A surface that mixes greasy side chains with charged ones sets a binder a delicate problem: covering the nonpolar parts is rewarding, but any polar group buried along the way loses its water and needs compensation. The target here, a stress-response A/B barrel domain-containing protein from Agaricomycetes, offers such a surface, with leucine, proline and tyrosine lying among aspartates.

Target sequence: MSAPIVHIVSFKYKDPAVAPEAARKFAALKDECKLDNGKGAPYIASFAGGSNISPEGMTKGLHQTFVMTFPDIPTRDYYLDHDPAHQAFKDYIFPLVEDAFVFDFKDGSYALAS

Starting minibinder, 75 residues: MEINADGLSPEEVIELLEKGILAVVGSYTLVLYEPYVIIFKFTVDKNGKKIYTNPYNVDNDFDKVIEEIKKLRSQ

Folding the sequences together gives this model.
């Protein structure tokens, strides 16, 4: 099996009171994002998320982080660009977020891209 | 890792998938994601980047994957 693609998203909400519902909607994508235009299998391999509990003071003001994995780049690209459940989530979340961090990597790849 | 598999038998394509290698068959990229093989149709944009659309899956069953590869090659 090839190394998974890890997709990390952290949000700073304009109003922190939205965080529990925003997190529930994001987590639901694990079940809602499916192949074959919603008729096939779910394809997000893992999902974890949570509110910050780090005491180190290095969160850059971000409130919650979500980590998901995809089996490969084509699956991650479909999620980003075409999946209708993800698109609906983006429409919901974008106006609620003050700042975001997004970081993708292939597990085990440490060379910097040029 | 991705390999152009156009010259390979369907059985050889399956061997690549089992090693975790993405197999390119015509305008499709195949990926093993147990218990499925995921199949992406792709186009190439003006910069040479593959754009993956309309993914579907077949069961990772030897005969089913063989037949799907043959189907893709007949299109």

Every structure and outcome below is a computed prediction, with no affinity measurements behind it. Each mutant carries one substitution and is compared with the parent sequence, meaning the best design up to that point.

## Asparagine to glutamine at 57

What does one extra methylene do in the binder's sixth strand? The p.Asn57Gln mutant scores above the starting design. The start has no reliably modelled binding position, whereas the mutant settles with Gln57 against the target's Leu35 and Gly40. The longer side chain plausibly reaches this patch while keeping a neutral amide at its tip. This mutant becomes the parent sequence.

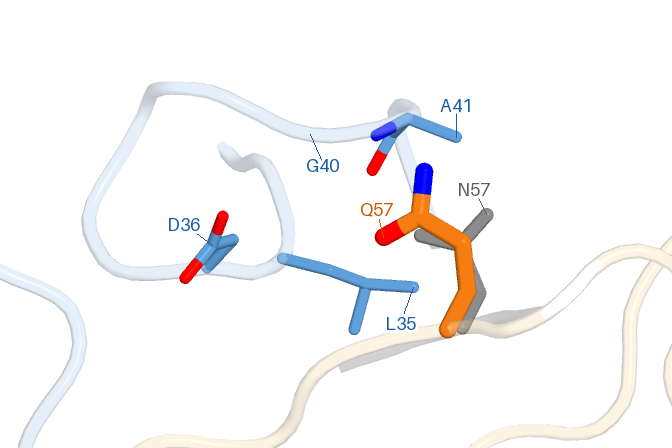
The p.Asn57Gln substitution, with the old side chain in gray, the new one in orange, and target Leu35, Asp36, Gly40 and Ala41 in blue. The close-ups each come from a single predicted structure, whose polar contacts are dashed; some don't hold up in repeat predictions, and the text doesn't count them.

## Tyrosine to methionine at 52

Can a flexible chain stand in for a ring in the fifth strand? The p.Tyr52Met substitution is predicted to be neutral. Tyr52 rests on target Pro74, and methionine keeps that contact while also reaching Tyr78 and His82. Binder Gln57 gains a hydrogen bond to the backbone of target Ala41, but binder Thr53 loses touch with His82. The gains and losses may cancel, and tyrosine stays.

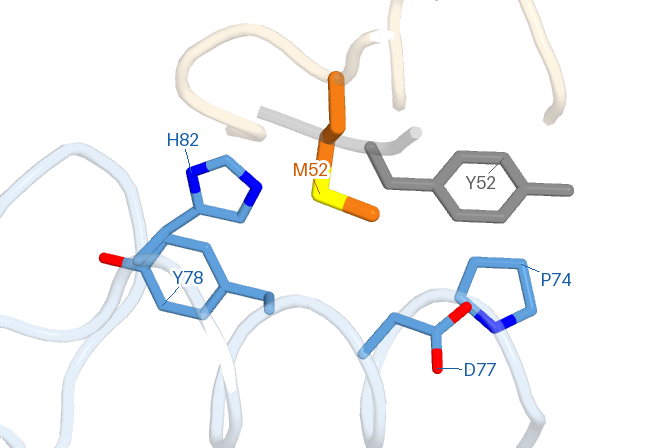
The p.Tyr52Met substitution beside target Pro74, Asp77, Tyr78 and His82.

## Proline to glutamine at 55

How does the loop between the fifth and sixth strands respond to glutamine? The p.Pro55Gln mutant scores far below the parent sequence. Pro55 nestles against target Leu35 and Tyr78, and its backbone forms a hydrogen bond with that of Asp36. With glutamine, no dependable complex emerges. Proline probably serves both as a compact nonpolar surface and as a brace that positions the backbone.

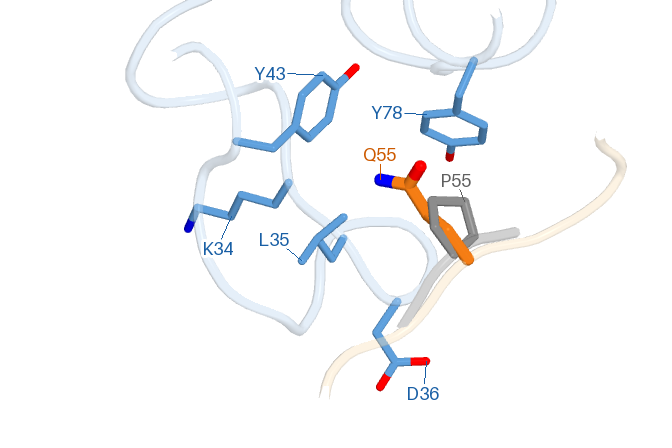
The p.Pro55Gln mutant laid onto the parent's pose, near target Leu35, Asp36, Tyr43 and Tyr78.

## Tyrosine to isoleucine at 52

What about a branched aliphatic residue at position 52? With p.Tyr52Ile, the design is expected to be a much weaker binder. Where tyrosine lay on target Pro74, the mutant's placement becomes uncertain altogether. Since methionine is tolerated, losing the aromatic ring cannot be the whole reason. Isoleucine is shorter and branches next to the backbone, so it may lack the reach or shape needed.

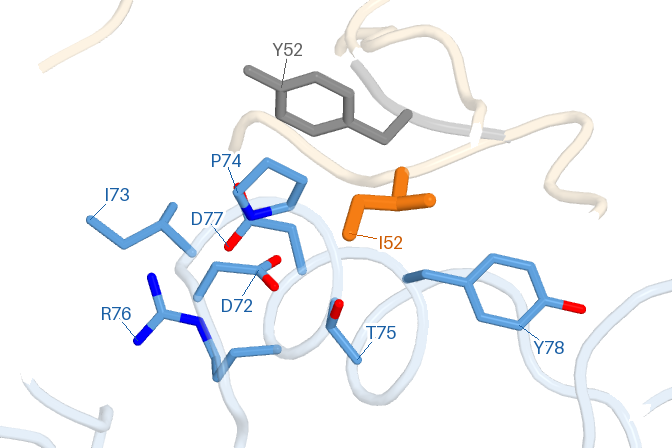
The p.Tyr52Ile mutant superimposed on the parent's pose, with target residues Asp72 through Tyr78.

## Glutamine to aspartate at 57

How does a negative charge fare at position 57? The p.Gln57Asp substitution is predicted to be strongly deleterious. Glutamine's contacts with target Leu35 and Gly40 give way to an ill-defined complex. Aspartate is as short as the original asparagine, and it adds a charge that is costly to strip of water beside a leucine. Repulsion from the target's Asp36 could also contribute.

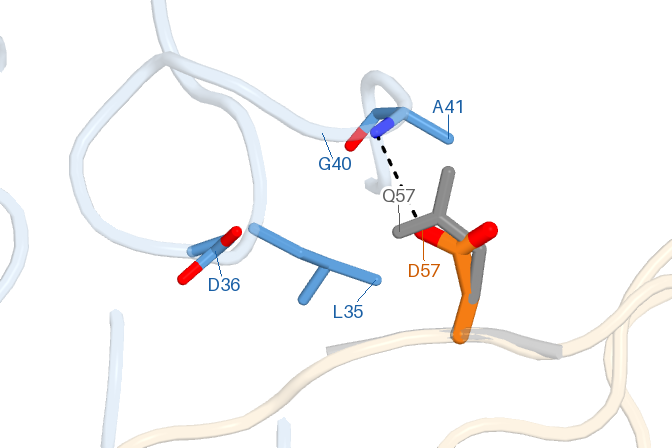
The p.Gln57Asp substitution near target Leu35, Asp36, Gly40 and Ala41.

## Threonine to tryptophan at 29

What happens when a large ring enters the third strand? The p.Thr29Trp mutant scores below the parent sequence. Thr29 only grazes target Pro74, and tryptophan leaves the binder without a convincing fit. The indole may crowd its neighbours, or the strand may miss threonine, whose branching suits a sheet. Threonine is kept.

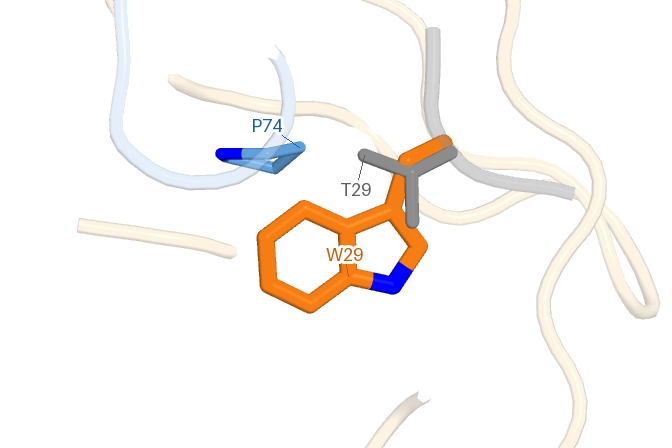
The p.Thr29Trp substitution and target Pro74.

## Glutamine to arginine at 57

How does a positive charge fare at position 57? The p.Gln57Arg mutant is expected to be a far weaker binder. The parent's packing against target Leu35 and Gly40 is replaced by an unreliable arrangement. Arginine has length to spare, but its bulky, charged tip may be hard to accommodate. Taken with asparagine and aspartate, this suggests a need for intermediate length and perhaps for neutrality.

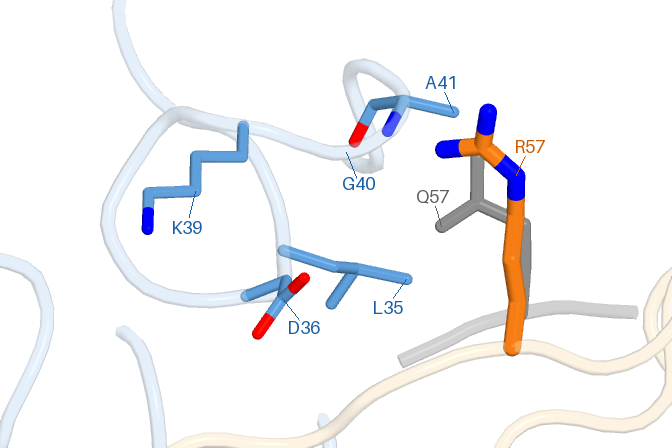
The p.Gln57Arg substitution among target Leu35, Asp36, Lys39, Gly40 and Ala41.

## Valine to glycine at 31

What follows from removing a side chain in the third strand? The p.Val31Gly substitution is predicted to be highly deleterious. Val31 leans on target Asp72, while the glycine version cannot be placed with any certainty. Glycine leaves nothing to pack with and is a poor strand former, so both the interface and the sheet beneath it may suffer.

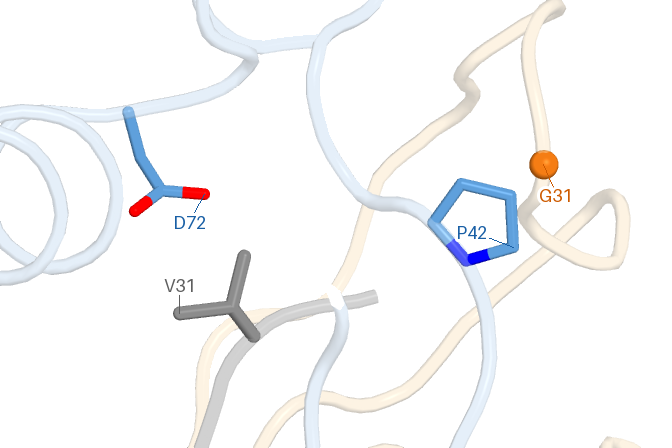
The p.Val31Gly mutant overlaid on the parent's pose, with target Pro42 and Asp72.

## Asparagine to glutamine at 54

What does a longer amide do in the loop just before binder Pro55? The p.Asn54Gln mutant scores about level with the parent sequence. Asn54 brushes target Asn37 and Tyr78, and glutamine brushes only Tyr78. Neither engages the surface firmly, which probably explains why the exchange that helps at position 57 makes little difference here. Asparagine remains.

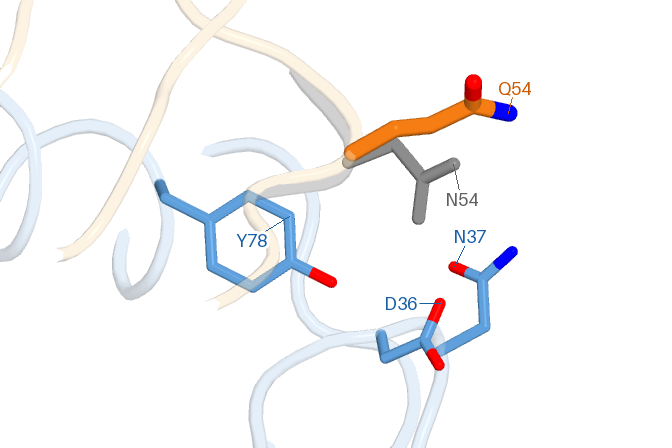
The p.Asn54Gln substitution near target Asp36, Asn37 and Tyr78.

## Lysine to leucine at 49

What comes of trading a charge for a hydrophobe in the fifth strand? The p.Lys49Leu mutant is expected to be a weaker binder. Lys49 makes only glancing contact with target Asp77, yet with leucine the complex is no longer well defined. Opposite charges can attract without tight packing, so lysine may be helping from a distance, though so light a contact cannot establish that.

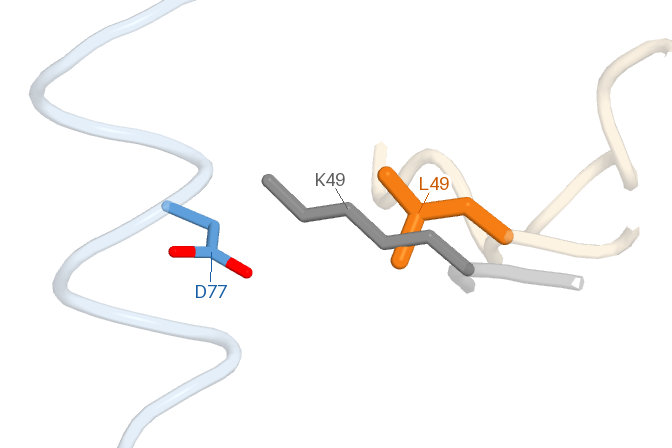
The p.Lys49Leu substitution and target Asp77.

## Leucine to phenylalanine at 22

How does the second strand take to an aromatic residue? The p.Leu22Phe substitution is predicted to be deleterious. Leu22 sits against target Pro74, and the phenylalanine mutant finds no clear way to dock. Both residues are nonpolar, so the likely difference is shape, with a broad, rigid ring fitting less easily than leucine's forked tip.

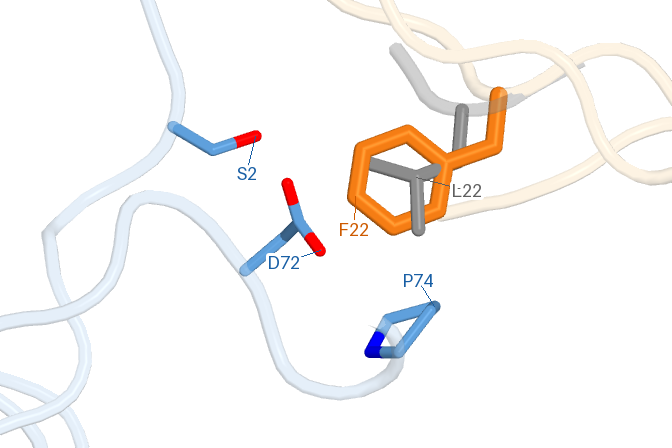
The p.Leu22Phe substitution beside target Ser2, Asp72 and Pro74.

## Isoleucine to phenylalanine at 38

And how does the fourth strand take to the same ring? The p.Ile38Phe mutant scores roughly the same as the parent sequence. Ile38 touches target Leu35, and phenylalanine extends this to Tyr43. Binder Gln57 gains a hydrogen bond to the backbone of target Ala41 but leaves Leu35, and binder Tyr56 comes away from target Asp36. The ring seems to redistribute contacts without net benefit, so isoleucine stays.

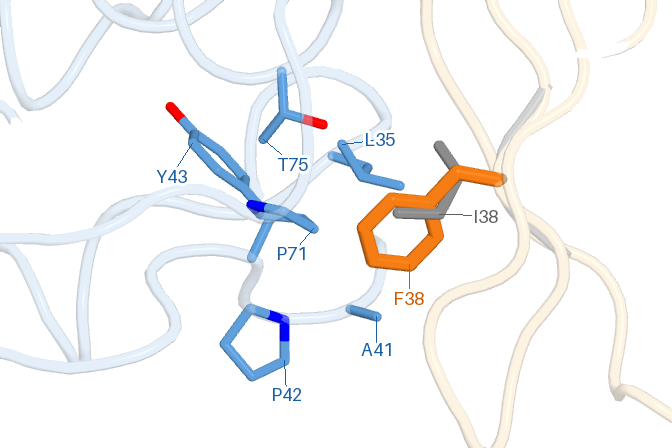
The p.Ile38Phe substitution surrounded by target Leu35, Ala41, Pro42, Tyr43, Pro71 and Thr75.

## Tyrosine to tryptophan at 52

What does a double ring do at position 52? With p.Tyr52Trp, the design is expected to be a much stronger binder. Tyrosine meets target Pro74, whereas tryptophan spreads across Ile73, Pro74 and Asp77 at the start of a helix. Flat aromatic faces pair well with proline rings, and the wider indole appears to cover more of this patch. Methionine broadens the contacts too, without benefit, so their location and fit probably matter. This mutant is the new parent sequence.

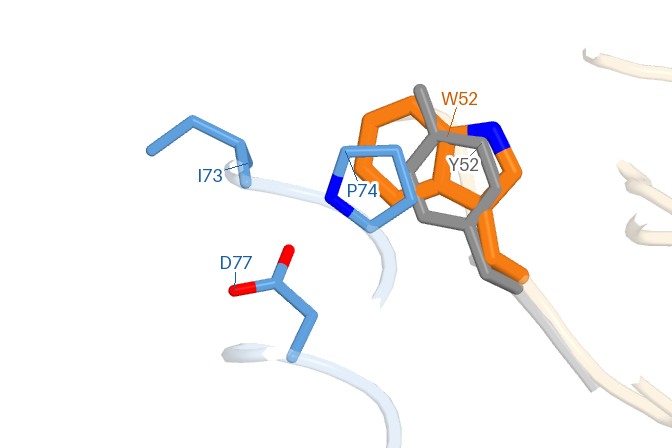
The p.Tyr52Trp substitution with target Ile73, Pro74 and Asp77.

## Asparagine to aspartate at 54

How does an acid behave at loop position 54? The p.Asn54Asp substitution is predicted to be neutral. Old and new side chains alike just skim target Tyr78. The carboxylate can presumably stay in water, consistent with a peripheral position that also accepts glutamine. The parent sequence is unchanged.

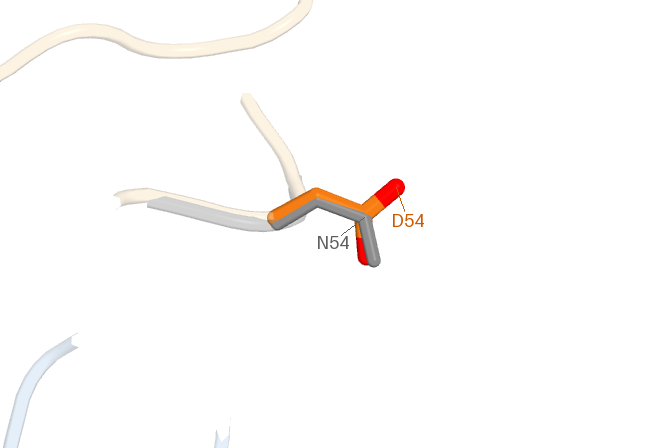
The p.Asn54Asp substitution, with no target residue close enough to be drawn.

## Valine to phenylalanine at 31

What does added bulk do at position 31? The p.Val31Phe mutant scores above the parent sequence. Valine reaches only target Asp72, while phenylalanine also lies against Pro71 and Pro74. Binder Leu22 picks up Asp72 as well, although binder Tyr33 loses contact with target Tyr43. From glycine through valine to phenylalanine, the trend suggests a space that rewards filling, with prolines as good partners for the ring. Phe31 is carried forward.

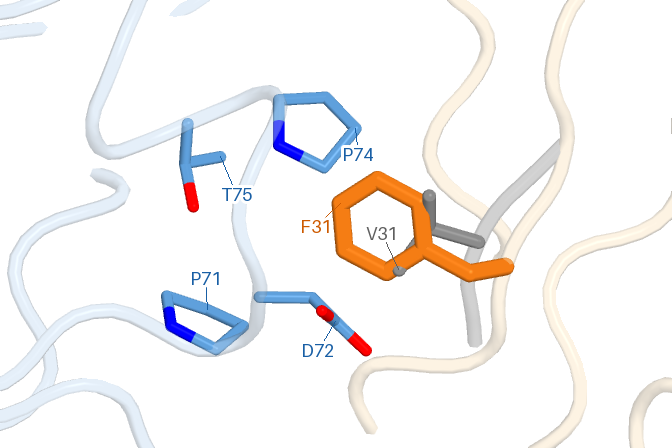
The p.Val31Phe substitution beside target Pro71, Asp72, Pro74 and Thr75.

## Threonine to alanine at 53

What is the effect of trimming the residue next to binder Trp52? The p.Thr53Ala mutant is expected to be a far weaker binder. Thr53 rests on target His82, but alanine makes no lasting contact. Trp52 gains a hydrogen bond to target Asp77 while losing Ile73, and binder Gln57 picks up target Gly40.

The methionine mutant at 52 also loses the contact between Thr53 and His82, without penalty, though there methionine reaches the histidine itself. Covering His82 may therefore matter, as may threonine's support of the strand that carries Trp52. Threonine is retained.

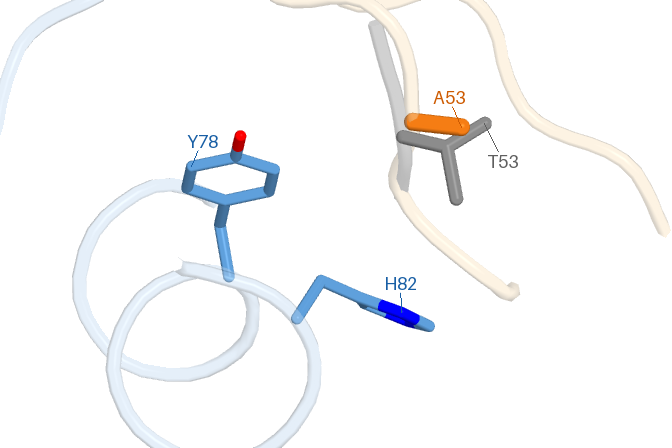
The p.Thr53Ala substitution near target Tyr78 and His82.

## What this target wants

The best design combines p.Asn57Gln, p.Tyr52Trp and p.Val31Phe. It scores far above the start, and its interface is predicted with confidence.

Final sequence: MEINADGLSPEEVIELLEKGILAVVGSYTLFLYEPYVIIFKFTVDKNGKKIWTNPYQVDNDFDKVIEEIKKLRSQ

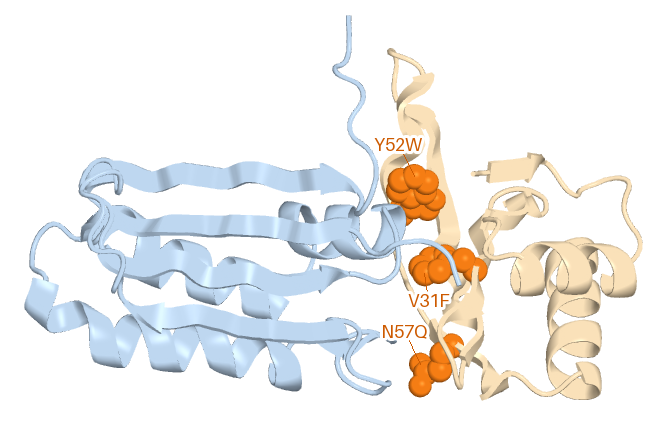
The final complex, with the target in pale blue, the binder in pale orange and the side chains that differ from the start as orange spheres.

The predictions favor well-fitted nonpolar cover around target Pro74. On the binder, that means tryptophan at 52, phenylalanine at 31 and leucine at 22. Binder Phe40 also lies on Pro74, Thr75 and Tyr78, though it is never varied.

Around target Leu35, they favor proline at binder position 55, with its backbone hydrogen bond to Asp36, glutamine at 57, and a hydrophobe at 38, where isoleucine and phenylalanine both serve. Binder Thr53 covers target His82. The binder's untested Tyr33, Tyr36 and Tyr56 complete the interface, meeting target Ala45 and Pro71, Ala41, and Asp36, respectively.

The predictions argue against shrinking 31 or 53, placing isoleucine at 52, replacing Pro55 with glutamine, or putting either charge at 57. They also prefer lysine to leucine at 49, while 54 accepts each polar residue tried. Aromatic bulk is favored only where it seems to fit: it helps at 31 and 52, changes little at 38, and is predicted to weaken binding at 22 and 29.